Target, a type II toxin-antitoxin VapC family toxin from Bacteroidota: MILLDTNILIEIIRKNGEIIRKCDDLGTSNLAISSITRYEFLLGSRDKKSFTDNLRFVGKFQTIPINEEIDMVFSHLCEKYALSHRPSIPDILIAATVLHHAYLLYTLNTRDFRFIPDIQFVI

Starting binder, a nanobody numbered sequentially along its chain: QVQLQESGGGLVQPGGSLRLSCAASGTIIGRRLRGWYRQAPGKERELVASIFSDGSTIYAESVEGRFTISRDNVKNTLYLQMNSLKPEDTAMYYCRDFRNNSWGQGTQVTVSS

A model of the two together, with the target as the first chain:
Amino acid sequence: MILLDTNILIEIIRKNGEIIRKCDDLGTSNLAISSITRYEFLLGSRDKKSFTDNLRFVGKFQTIPINEEIDMVFSHLCEKYALSHRPSIPDILIAATVLHHAYLLYTLNTRDFRFIPDIQFVI
Amino acid sequence: QVQLQESGGGLVQPGGSLRLSCAASGTIIGRRLRGWYRQAPGKERELVASIFSDGSTIYAESVEGRFTISRDNVKNTLYLQMNSLKPEDTAMYYCRDFRNNSWGQGTQVTVSS
């Protein structure tokens, strides 16, 4: 399974051919999003029409919920890196999700995650 | 493919100690995220401890201070030192390699007088 970051979803909506081709090569059934990413994307909608369109779009991906074990990983990463790197809460939740499930992370900003050990990226 | 084999389980009295081992074969795992899980009868499988590639660790609240996860990268082996064992620690214990999402067959730990 491959977890998509919000910036990948944005590029798909923008019809970025390189990103879309990569997702097709990876296989649509292998693509998932965190519940945090789902709602970050939806909350970015400008109006009722775009919200409806965006809801249909994110509905194509499996949504991965946060569970107790993901929360344990999230808490550990927050405590370890809060002051040194000041990471965003959504990024740490995404990291905790990929670590717990042994997923690959697909993002345009791998530099924002590289300080976290054991994350495997889509290249 | 990686194959995982747990050992070191058994019957022990309350307050006793055991050391579990998880040998990996088929490929060299090295220094990557690995963990111990347990499952008691009628309960869900739960995380006990994990160790990251940088050596940092996570423990379940119920075992913190009593259990220690460690590894020997040369022997390709993961360990769980269990001290001050309680009846509630009775379970089948499994090791996991997160990169391959691989599980061992389990080793039984039974804590009773």
């Amino acid at each position: 399974m491959i977890l998509l970051d919000t910036n990948i979803l944005i590029e798909i909506i923008r019809k970025n051919g390189e990103i879309i081709r990569k997702c097709d090569d990876l296989g649509t059934s292998n693509l998932a999003i965190s519940s945090i990413t789902r709602y970050e994307f939806l909350l970015g909608s400008r109006d009722k029409k775009s919200f409806t369109d965006n809801l249909r779009f994110v509905g194509k991906f499996q949504t991965i919920p946060i569970n107790e074990e993901i929360d344990m990983v999230f808490s550990h990463l927050c405590e370890k890196y809060a002051l040194s790197h000041r990471p965003s809460i959504p990024d740490i939740l995404i990291a905790a999700t990929v670590l717990h499930h042994a997923y690959l992370l697909y993002t345009l900003n791998t530099r924002d995650f590289r300080f976290i050990p054991d994350i495997q990226f889509v290249i | 493919q990686v194959q995982l084999q747990e050992s070191g389980g058994g019957l022990v009295q309350p307050g006793g100690s055991l050391r579990l081992s998880c040998a990996a074969s088929g490929t060299i795992i090295g220094r990557r995220l690995r963990g111990w899980y347990r499952q008691a009868p009628g309960k869900e499988r739960e995380l006990v401890a994990s160790i990251f590639s940088d050596g940092s660790t996570i423990y379940a609240e119920s075992v913190e201070g009593r259990f220690t996860i460690s590894r020997d990268n040369v022997k390709n082996t993961l360990y769980l030192q269990m001290n001050s064992l309680k009846p509630e620690d009775t379970a089948m214990y499994y090791c996991r390699d997160f990169r391959n999402n691989s599980w061992g067959q389990g080793t039984q730990v039974t804590v009773s007088s």

The site spans the target's helical residues E69, M72, V73, H76, K80, Y81, L99, H100 and H101, and its loop residues A102, P117, D118 and Q120. The binder meets it with all three CDR loops and framework residue L47. Nothing here is measured: every structure and every effect on binding is computed.

Substitutions are always in the binder, and the parent is the best design so far.

## Trial 1

Could L33W+T57W+R99M boost affinity for the target?

Prediction: No, it likely reduces binding sharply. In the parent, CDR1's L33 rests against target L99 and D118, CDR2's T57 grazes target H76, and CDR3's R99 lies on target Q120. The variant has no reliable pose. The bulky tryptophans may crowd the interface, but their effects cannot be separated from the methionine's.

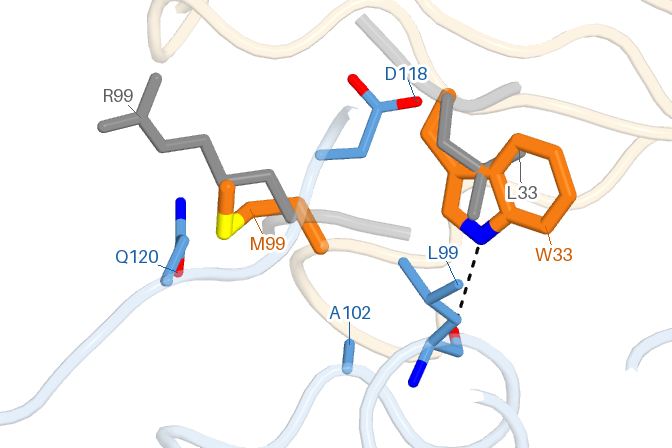
L33W and R99M near target L99, D118 and Q120, with old side chains gray, new ones orange and target residues blue. In every panel, a dashed line is a polar contact in that particular model; a bond that most other predictions lack is treated as absent in the text.

## Trial 2

Which direction does binding move with R32K+S53I?

Prediction: Steeply downward. Binder R32 only brushes target D118, whereas S53 in CDR2 hydrogen-bonds to it through backbone and side chain. Isoleucine has no hydroxyl to offer, which may be why no convincing complex emerges.

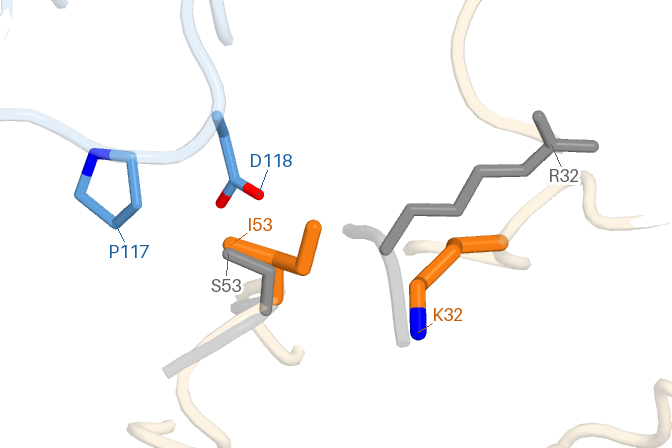
S53I and R32K near target P117 and D118.

## Trial 3

How does L33Y+S53W look for binding?

Prediction: Poor; binding deteriorates badly. Both original residues hydrogen-bond to target D118, L33 through its backbone. With large rings in their place, the binder cannot be positioned reliably, perhaps for lack of room around that aspartate.

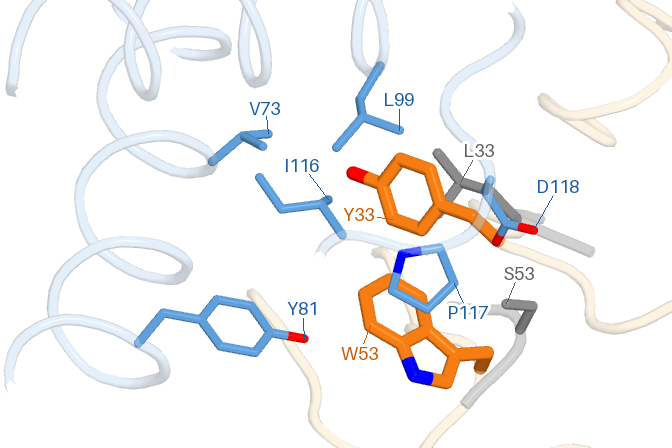
S53W and L33Y near target L99, P117 and D118.

## Trial 4

Can we expect binding to rise after F98Y+R99Y?

Prediction: Yes, it rises. The CDR3 tyrosines keep their predecessors' partners, Y98 against target H100 and Y99 against target Q120, while binder N101 newly reaches target A102. The loop may sit more snugly, though neither substitution can take the credit alone. This variant becomes the parent.

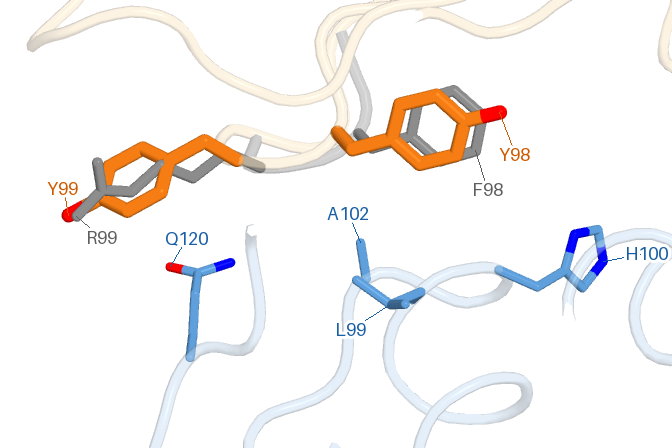
F98Y and R99Y beside target L99, H100, A102 and Q120.

## Trial 5

If R32F+S56D were made, would binding suffer?

Prediction: No, it would actually improve. Where R32 grazed target D118, F32 lays its ring against D118 and Q120. In the current parent, S56 hydrogen-bonds to target H76; D56 keeps that bond and adds packing and a salt bridge with target K80, a natural partner for a carboxylate. Binder F52 meanwhile trades target H76 for L99. Both substitutions carry forward.

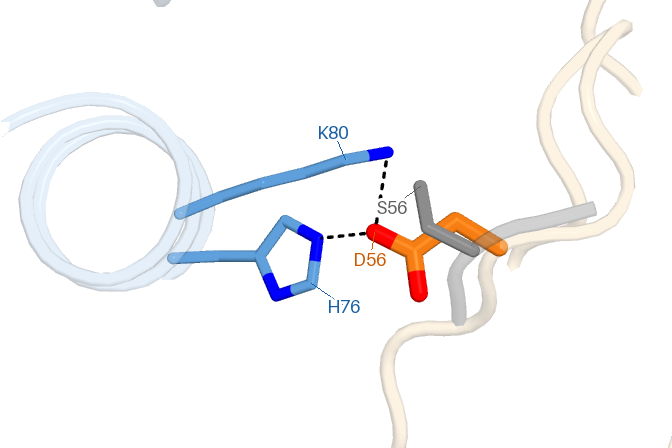
S56D beside target H76 and K80.

## Trial 6

Could T57Y+R96L strengthen the binder's grip?

Prediction: No, it likely weakens it greatly. Binder T57 hardly meets target H76, but R96 in CDR3 hydrogen-bonds to the backbone of target H100, which a leucine side chain cannot do. That loss, or the tyrosine's bulk, could explain why no dependable pose is found.

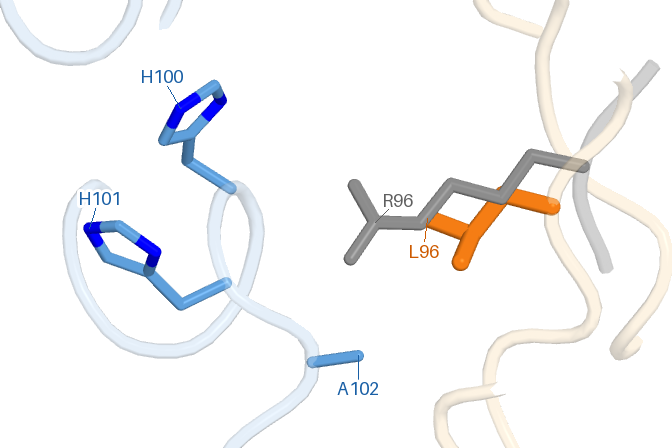
R96L near target H100, H101 and A102.

## Trial 7

Which way does binding go with R31S+I58L+Y99K?

Prediction: Upward. In CDR2, L58 keeps isoleucine's contacts with target V73 and H76 and adds M72, suggesting that leucine's shape suits this largely hydrophobic patch. The other positions withdraw: S31 gives up arginine's faint touch on target D118, and K99 only skims target Q120, where tyrosine packed. Binder F52 also leaves target L99. All three substitutions enter the parent, their separate contributions unknown.

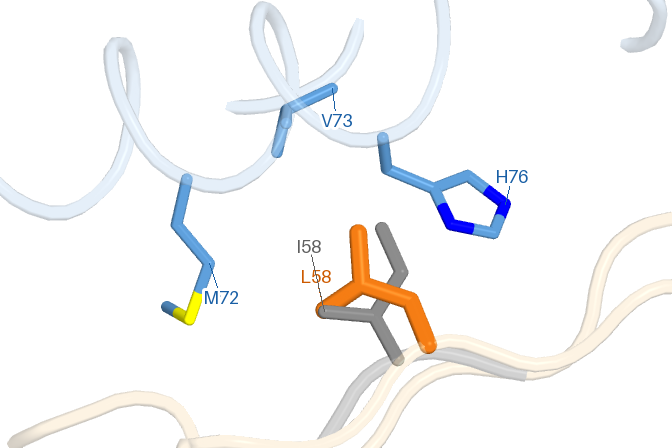
I58L against target M72, V73 and H76.

## Trial 8

What is the outlook for binding with F32K+Y98F?

Prediction: Poor; it deteriorates severely. Binder K32 loses phenylalanine's packing on target D118 and Q120, merely brushing D118 despite the opposite charge. Y98 in this parent covers target L99 and H100, but F98 holds only H100. Thinner packing at both positions is a plausible cause.

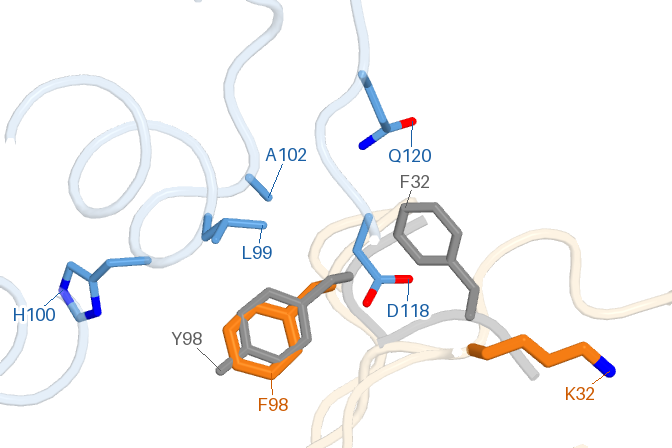
Y98F and F32K near target L99, H100, D118 and Q120.

## Trial 9

Does binding rise after F32L+Y59D?

Prediction: No, it falls a long way. Binder L32 has no stable contact to replace the ring's hold on target D118 and Q120. In CDR2, D59 grazes target M72 just as tyrosine did. Binder L33 also loses its backbone bond to target D118, and N101 leaves target A102, so the disturbance apparently spreads.

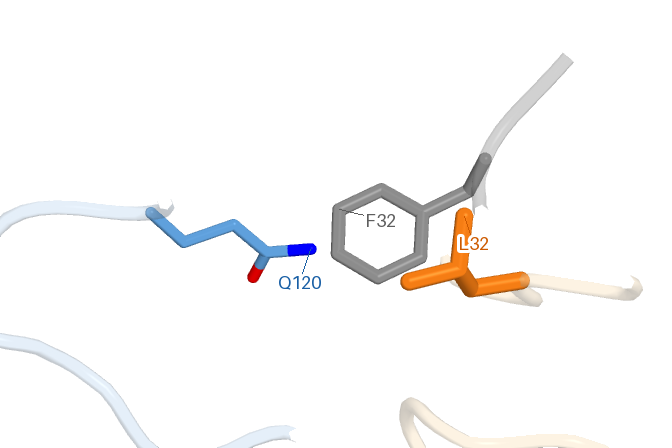
F32L near target Q120, with the old binder laid onto the new pose.

## Trial 10

Would binding suffer under F32Y+Y98L?

Prediction: Yes, heavily. Binder Y32 leaves target D118, hydrogen-bonding to Q120 and leaning on A102. L98 abandons target L99 and H100, also for A102. Binder R34 gains a bond to the backbone of target L99, but L33 loses its packing and its backbone bond to target D118. The new contacts seem a poor exchange.

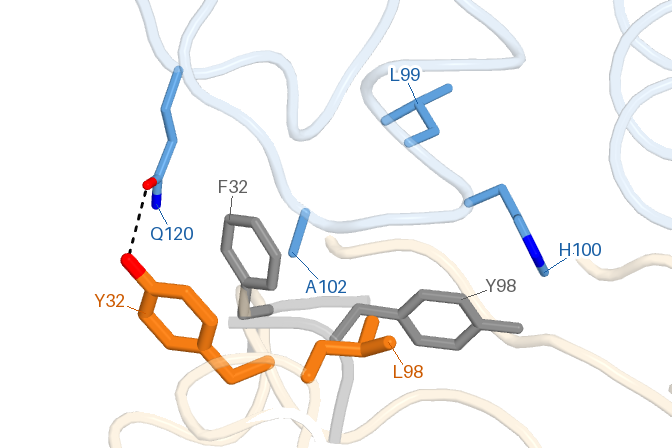
Y98L and F32Y near target L99, H100, A102 and Q120, with the old binder laid onto the new pose.

## Trial 11

Could L33K+L58V+N101H raise affinity?

Prediction: No, it likely lowers it drastically. The parent's L33 packs against target L99 and D118, L58 against M72, V73 and H76, and N101 against A102. The variant finds no trustworthy pose. A charge beside the target's leucine, a shorter reach at 58 or a larger residue at 101 could each contribute.

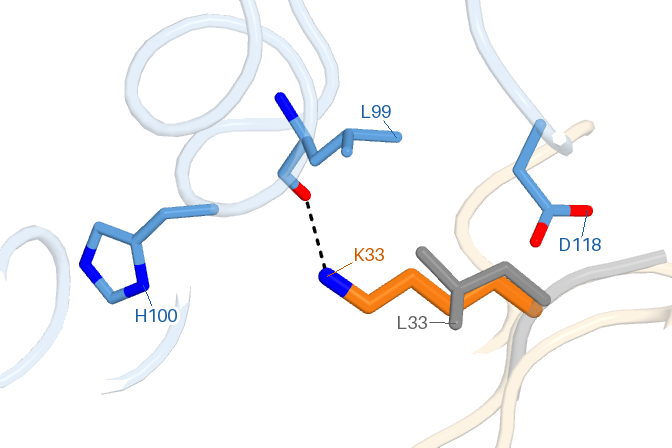
L33K near target L99, H100 and D118.

## Trial 12

Where does binding head with L33F+F52L+R96Y?

Prediction: Far downward. These substitutions disturb L33's seat on target L99 and D118, remove F52's ring from target H76 and P117, and replace the arginine that bonds to target H100. With every CDR altered and no credible complex to inspect, the cause stays open.

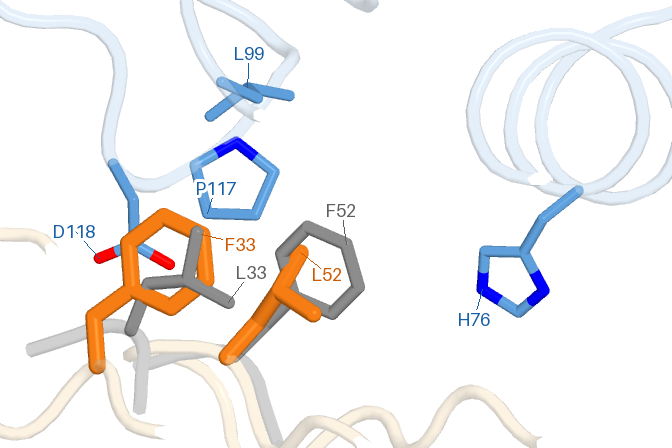
L33F and F52L near target H76, L99, P117 and D118, with the variant laid onto the earlier pose.

## Trial 13

How does binding fare with D54G+D56S?

Prediction: Poorly; it deteriorates sharply, and the pose becomes uncertain. Both binder aspartates form salt bridges with target K80, and D54 also rests on target P117. Serine at 56 was tolerated in earlier parents, so losing D54, or both charges together, is the likelier problem.

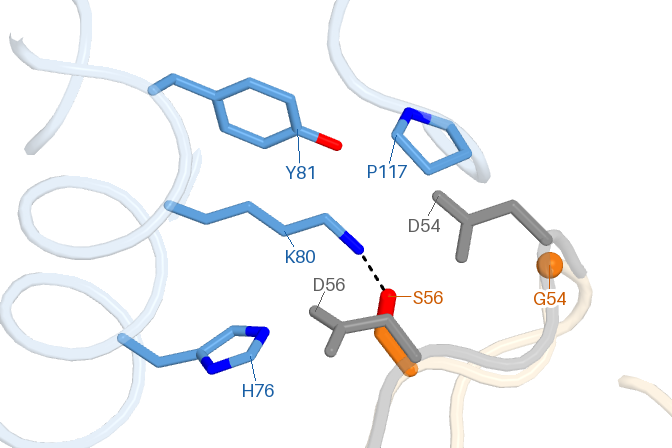
D56S and D54G near target H76, K80 and P117.

## Trial 14

Should binding rise after F32Y+Y98N?

Prediction: No, it falls steeply. Binder Y32 only grazes target D118, losing phenylalanine's packing there and on Q120. N98 just skims target L99, H100 and A102, probably because a small amide cannot cover the surface that tyrosine does.

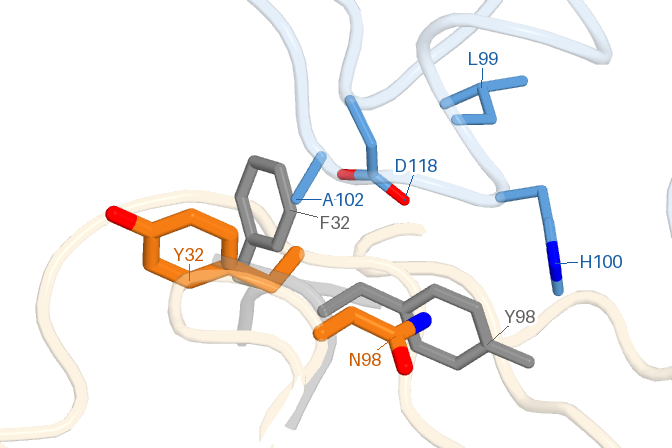
Y98N and F32Y near target L99, H100, A102 and D118, with the old binder laid onto the new pose.

## Trial 15

If we made S31T+F32Y+Y98L, would binding suffer?

Prediction: Yes, greatly. Binder T31 brushes target D118 and Q120, where serine had no lasting contact. As in trial 10, Y32 and L98 shift to target A102, R34 bonds to the backbone of target L99, and L33 loses its hold. Threonine does not rescue the pair.

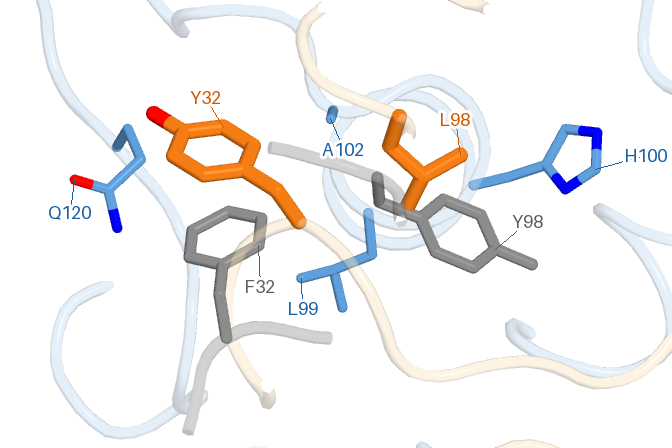
Y98L and F32Y near target L99, H100, A102 and Q120, with the old binder laid onto the new pose.

## Trial 16

Could L33Y+D56E+T57V tighten binding?

Prediction: No, it likely loosens it a great deal. Binder Y33 still packs on target L99 and D118, but swaps the backbone bond to D118 for a bond to L99's backbone. E56 keeps the salt bridge to target K80 yet loses the bond to H76, which V57 grazes as threonine did.

Binder S31 gains a hydrogen bond to target D118 and K99 settles on Q120, but F32 loses both those partners and F52 leaves target P117. Tyrosine can evidently be accommodated at 33, though possibly at its neighbors' expense.

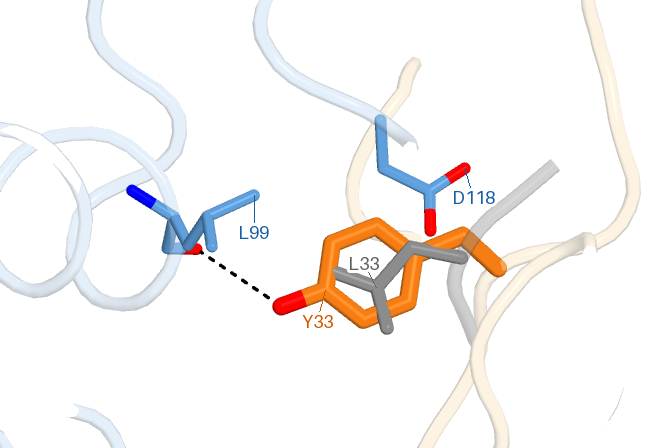
L33Y beside target L99 and D118.

## What the target wants

The best design comes from trial 7. It carries R31S+R32F+S56D+I58L+F98Y+R99K and is predicted to bind far better than the start, with a confidently modelled interface.

Final sequence: QVQLQESGGGLVQPGGSLRLSCAASGTIIGSFLRGWYRQAPGKERELVASIFSDGDTLYAESVEGRFTISRDNVKNTLYLQMNSLKPEDTAMYYCRDYKNNSWGQGTQVTVSS

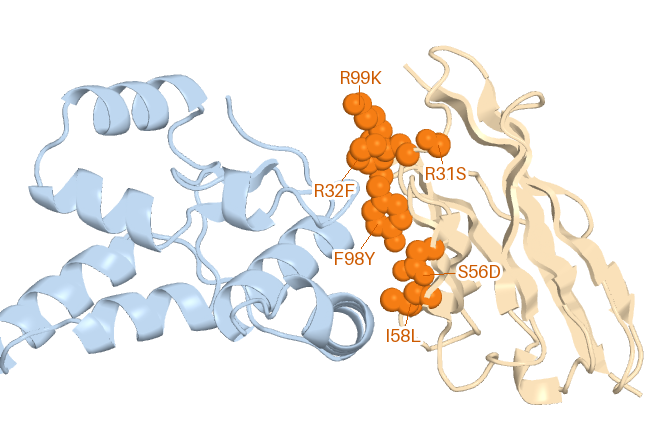
The final complex, with the target pale blue, the binder pale orange and side chains that differ from the start as orange spheres.

Around target D118, the predictions favor phenylalanine at binder position 32, leucine at 33 and a small hydrogen-bonding serine at 53. Target K80 suits aspartates at 54 and 56. Binder F52 covers target H76 and P117, L58 fits the M72, V73 and H76 patch, and framework L47 holds E69 and M72. In CDR3, the preferred arrangement has R96 bonding to the backbone of target H100, tyrosine at 98 over L99 and H100, and N101 against A102. Binder positions 31 and 99 seem to need little contact.

Because substitutions always come in groups, these preferences are inferences. The predictions argue against bulk or charge at 33, large hydrophobic residues at 53, replacing F32, shrinking Y98, and removing R96 or the acidic pair facing target K80.